Reading a nanobody interface on FlaR

A phenylalanine sits amid the acidic residues of a helix in FlaR, the DNA topology modulation protein of Bifidobacterium. Together with a nearby strand, that helix forms most of the site considered here. All structures and outcomes that follow come from computation, with no experiment behind them.

Target sequence: MTTIAKEAKRIAILGYSGSGKSTLARKLASDRSLPLVYLDTLHWLPHWQERSHDEASAMMDEFLDTHNSWVIEGNYRNISFERRMNEADCIIILNVNRLICLRRVLLRRLKYRNTNRPDMTVGCNDKIDAEFLAWLLWRGRSRSRAALYRSLAHRFQGKCVTL

Starting nanobody: QGQLVESGGGLVQPGGSLRLSCADAGSTSSPGMMAWYRQAPGKERELVARIRRNGRTYYADFVKGRFTISRDNAKSTLYLQMNSLKPEDTAMYYCARVAFIVGGIYDYWGQGTRVTVSA

Numbering is sequential along each chain and follows no antibody scheme. The phenylalanine is target F63, and the nanobody initially meets it with F100 and I105 of CDR3. Each step makes substitutions in the parent, the best nanobody so far.

Step 1. What happens when F100L replaces an aromatic ring in CDR3 with leucine? Prediction: the score is essentially level, and the parent stays. Leucine keeps target F63 and H67 but loses E62, while binder Y37 and Y106 gain contacts that may compensate.

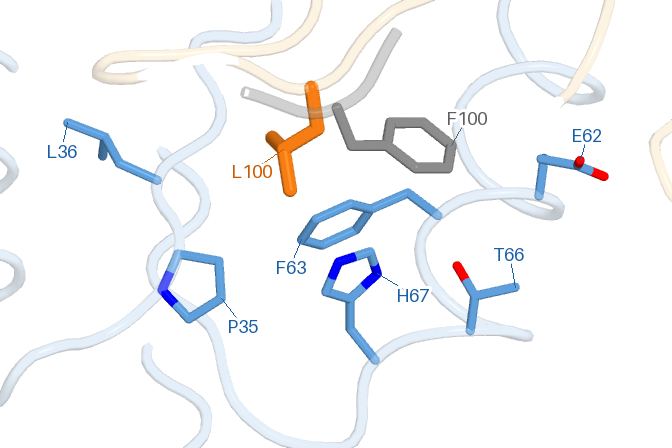
F100L is shown near target E62, F63 and H67, with the old side chain gray, the new one orange and target residues blue. The close-ups each come from a single predicted structure, whose polar contacts are dashed; some don't hold up in repeat predictions, and the text doesn't count them.

Step 2. How does R52N in CDR2 fare? Prediction: it is superior by the score and becomes the parent. Arginine's salt bridges to target E62 and D65 give way to a glancing contact with E62, which hardly explains the gain. New contacts elsewhere may contribute: binder Y106 reaches target T41 and P118, and binder W109 reaches target P46.

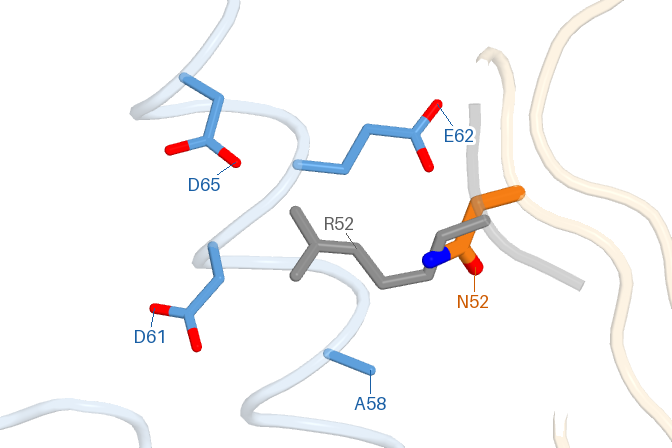
R52N is shown with target D61, E62 and D65.

Step 3. What follows from combining R53H and F100Y? Prediction: the pair is far superior by the score, and both carry forward. Histidine trades a salt bridge with target E62 for a hydrogen bond and rests against E62, D65 and T66. Tyrosine keeps target F63, exchanges E62 and H67 for P35 and V37, and hydrogen-bonds to the L36 backbone, as binder G103 now does too. Anchoring CDR3 to the strand plausibly helps, but neither substitution can take sole credit.

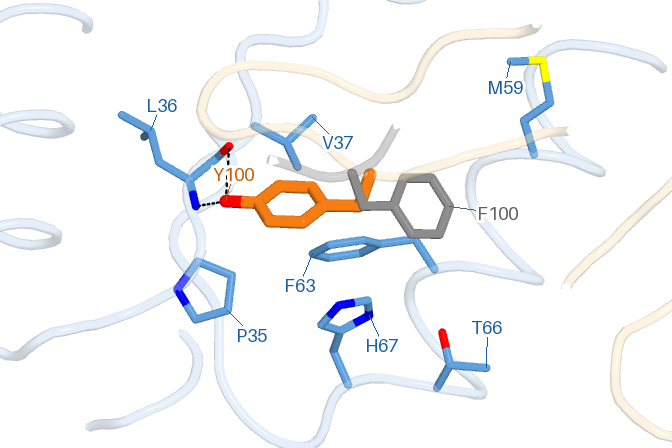
F100Y is shown with target P35, L36, V37 and F63.

Step 4. What do Y100L and I105V do together in CDR3? Prediction: this variant is far inferior by the score and is dropped. No reliable pose emerges. In the parent, I105 lies against target V37, L42, M59, M60 and F63, so shrinking both side chains may leave this hydrophobic patch poorly covered.

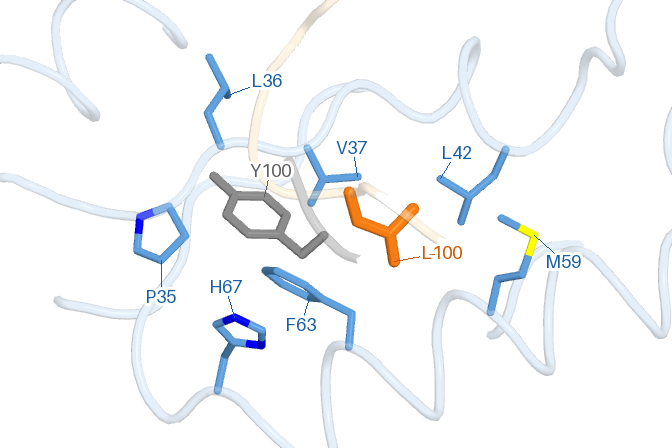
Y100L is shown with target P35, L36, V37 and F63.

Step 5. What about two methionines, R50M and G103M? Prediction: by the score they are far inferior, so the parent remains. The pose is too uncertain to read. The parent's G103 pairs its backbone with target L36 and Y38, an approach that a side chain might obstruct, though R50M could also contribute.

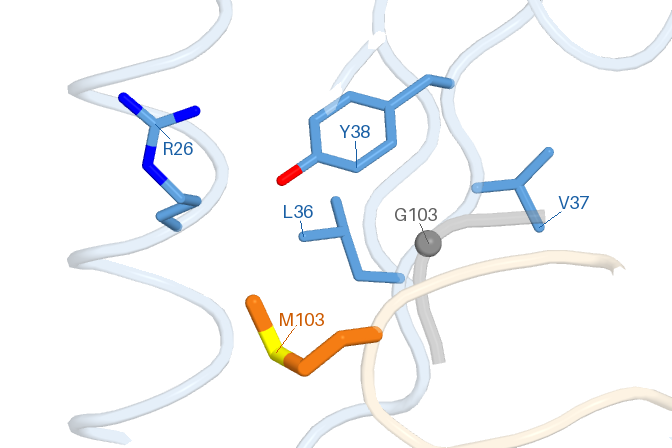
G103M is shown with target L36, V37 and Y38.

Step 6. Where do N52R and D107L take the design? Prediction: the result is superior by the score and is the new parent. Arginine regains its salt bridges to target E62 and D65, and binder R50 gains one to target D54. Position 107 exchanges a salt bridge with target R51 for nonpolar contact with M59. Since removing R52 helps in step 2, leucine may be the source of the gain, or arginine may suit this parent better.

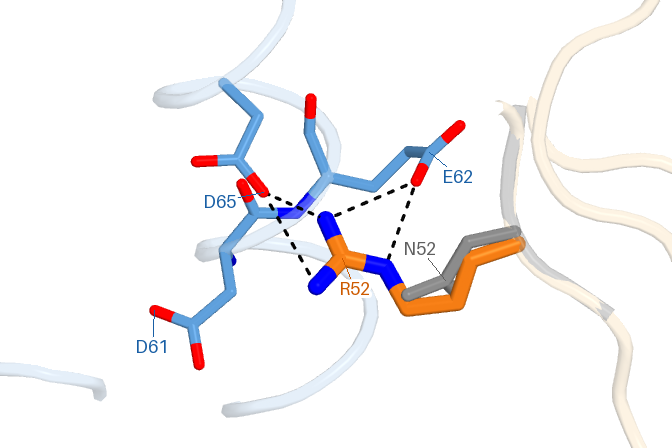
N52R is shown with target D61, E62 and D65.

Step 7. How does the interface respond to Y100D? Prediction: aspartate is far inferior by the score, and tyrosine stays. Aspartate hydrogen-bonds to target H67 but gives up P35, V37, F63 and the bond to L36. A short, charged side chain seems ill suited to this largely nonpolar surface.

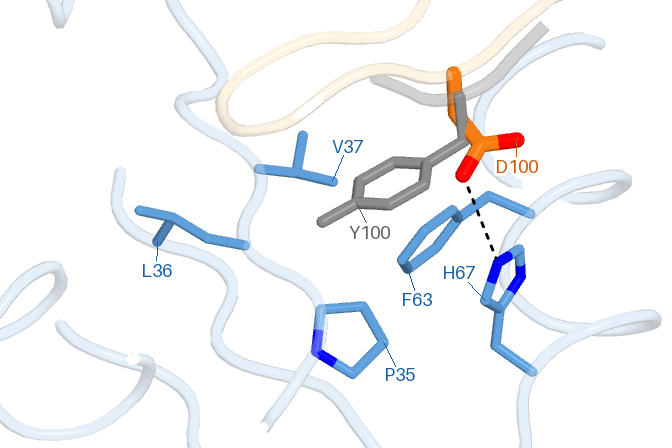
Y100D is shown with target P35, V37, F63 and H67.

Step 8. What does M33V do in CDR1? Prediction: it yields a far inferior design by the score and is set aside. Methionine spans target A58, M59 and E62, whereas valine reaches only E62 and loses the backbone hydrogen bond to it. The branched side chain is probably too short to lie along the helix.

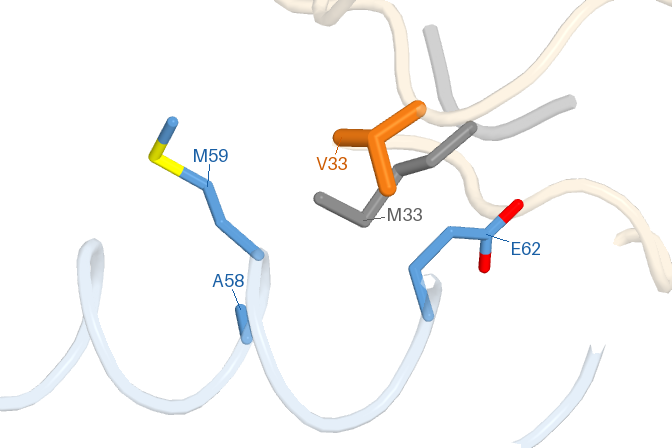
M33V is shown with target A58, M59 and E62.

Step 9. How do H53Y and G103Q compare with the parent? Prediction: they are far inferior by the score, and neither is kept. Tyrosine preserves the helix packing but lacks histidine's side-chain hydrogen bond to target E62. Glutamine touches target L36 and Y38 without glycine's backbone bonds, and binder Y100 loses target P35, L36 and V37, suggesting a displaced loop.

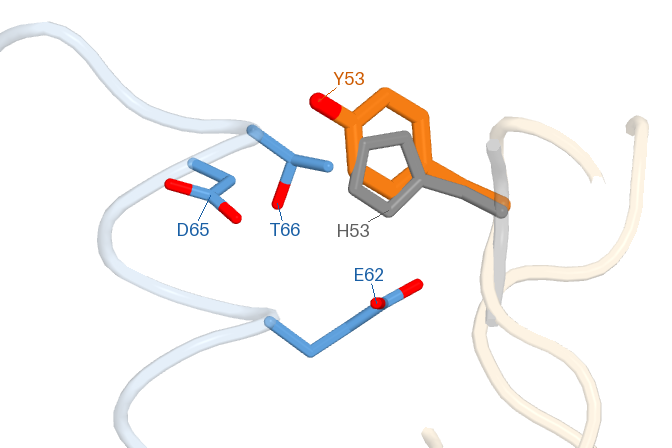
H53Y is shown with target E62, D65 and T66.

Step 10. What if G103Q comes with M33Y? Prediction: the parent stands, as this pair is far inferior by the score. Tyrosine retains methionine's contacts and adds a hydrogen bond to target E55. However, the backbone bonds at binder position 103 and the strand contacts of Y100 vanish again, which casts suspicion on glutamine.

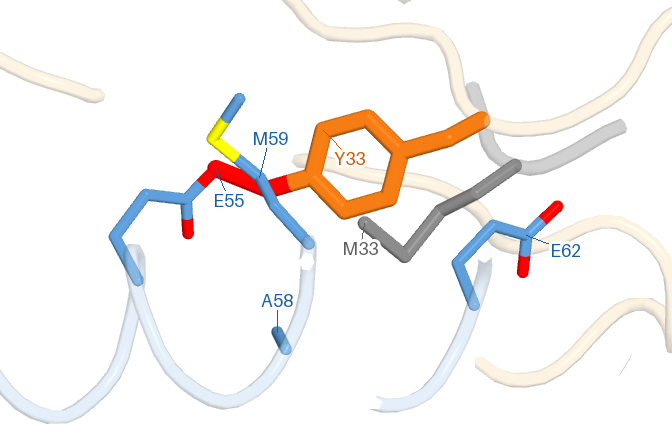
M33Y is shown with target E55, A58, M59 and E62.

Step 11. What is the effect of R50K with I105V? Prediction: the variant is inferior by the score and goes no further. Lysine loses the salt bridge to target D54 and only grazes A58. Valine, one carbon smaller than isoleucine, keeps most of the hydrophobic patch but misses target M60. Either loss could matter.

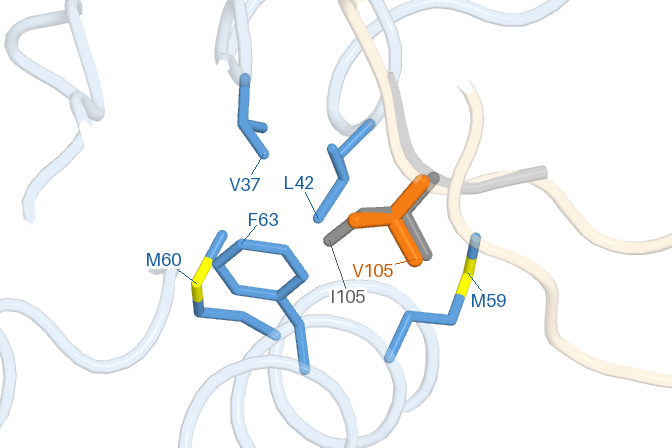
I105V is shown with target V37, L42, M59, M60 and F63.

Step 12. How does CDR2 take R50V with H53Y? Prediction: by the score the pair is inferior, leaving the parent in place. Valine makes no lasting contact with FlaR, and tyrosine again lacks the side-chain bond to target E62. Weaker polar pairing with the acidic helix is a likely cause.

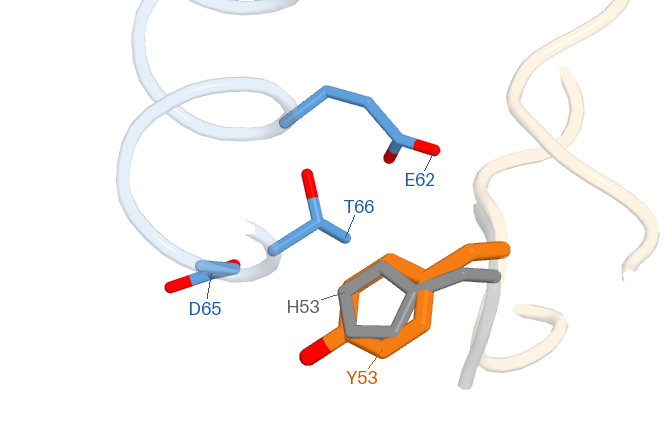
H53Y is shown beside target E62, D65 and T66.

Step 13. What comes of I101F with G103Q? Prediction: the outcome is far inferior by the score, and both are discarded. Isoleucine only brushes target L36, and phenylalanine finds no steady partner. Glutamine leans on target Y38 and P118, but the backbone pairing is gone and binder Y100 leaves the strand, probably the larger costs.

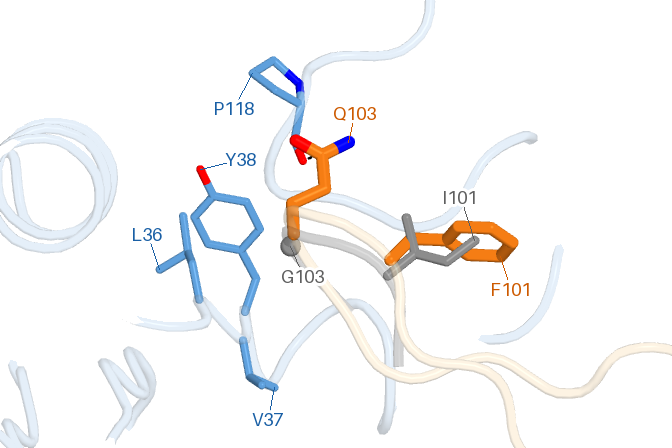
G103Q and I101F are shown with target L36, Y38 and P118.

Step 14. Where do R52K and Y58N land? Prediction: they are roughly even with the parent by the score, so it stays. Lysine keeps the salt bridge to target D65 but loses D61 and E62, while asparagine gives up a faint contact with target D54. Arginine's wider network appears dispensable, consistent with step 2.

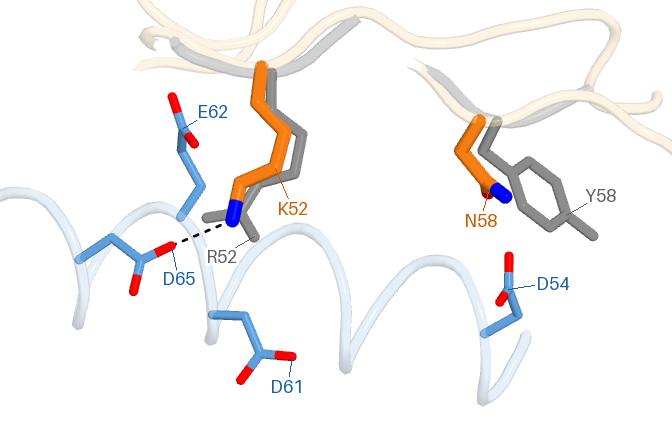
R52K and Y58N are shown with target D54, D61, E62 and D65.

Step 15. What happens with M33F and G103A? Prediction: far inferior by the score, this pair is not retained. Phenylalanine preserves methionine's contacts. Alanine keeps the backbone bond to target Y38 but loses those to L36 and T41, and binder Y100 again loses the strand. Even a methyl group may crowd this spot, although the two substitutions are not tested separately.

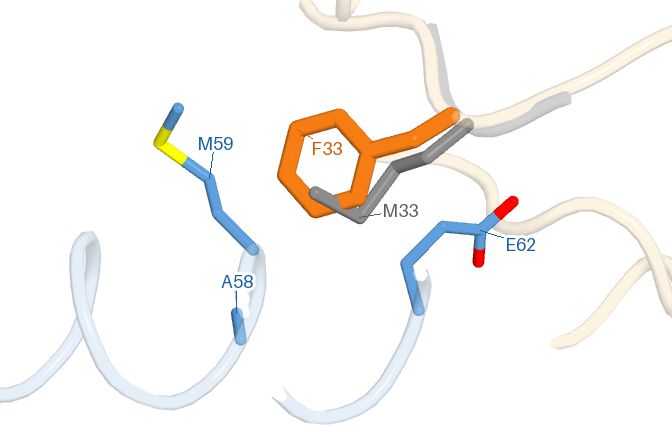
M33F is shown with target A58, M59 and E62.

Step 16. How do Y58R and V102M fare together? Prediction: the score shows no clear difference, and the parent is kept. Arginine adds a salt bridge to target D54, and methionine rests on target L36 as valine does. The new charge pair may do little more than repay the cost of shedding water.

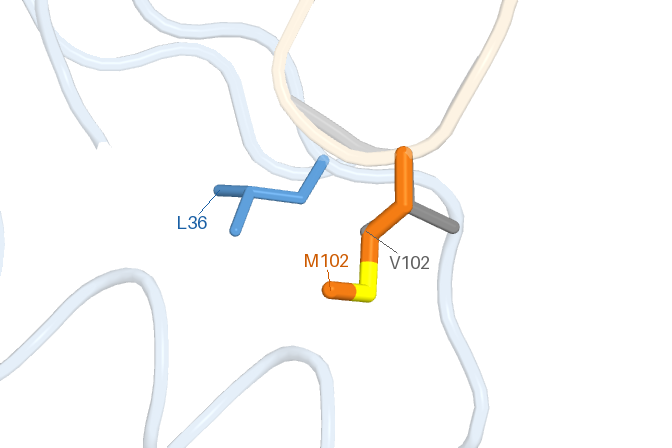
V102M is shown with target L36.

The best design is the one from step 6, which differs from the start by R53H, F100Y and D107L. It is far superior to the start by the score, and its interface is predicted with confidence.

Final nanobody: QGQLVESGGGLVQPGGSLRLSCADAGSTSSPGMMAWYRQAPGKERELVARIRHNGRTYYADFVKGRFTISRDNAKSTLYLQMNSLKPEDTAMYYCARVAYIVGGIYLYWGQGTRVTVSA

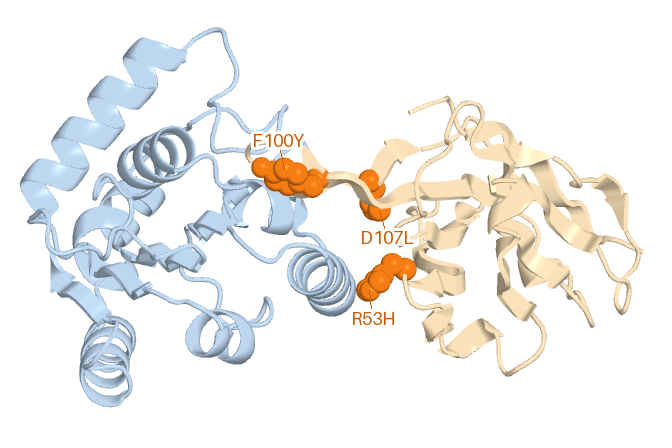
The final complex is shown with the target pale blue, the binder pale orange and the side chains that differ from the start as orange spheres.

What, then, does FlaR want from a binder? The predictions favor a CDR3 that follows the target's strand and covers the hydrophobic patch around F63. That means tyrosine at binder position 100 for packing and a hydrogen bond, glycine at 103 for close backbone pairing, isoleucine at 105 for reach, and probably leucine at 107. The case for glycine is consistent, though it rests on paired substitutions.

Along the acidic helix, the predictions favor a long nonpolar methionine at binder position 33 and, less certainly, arginine at 50 and a hydrogen-bonding histidine at 53. Binder positions 52, 58 and 102 look more tolerant, and an extra salt bridge does not guarantee stronger predicted binding. The changes to avoid are aspartate at 100, valine at 33 and, in every combination tried, a side chain at 103.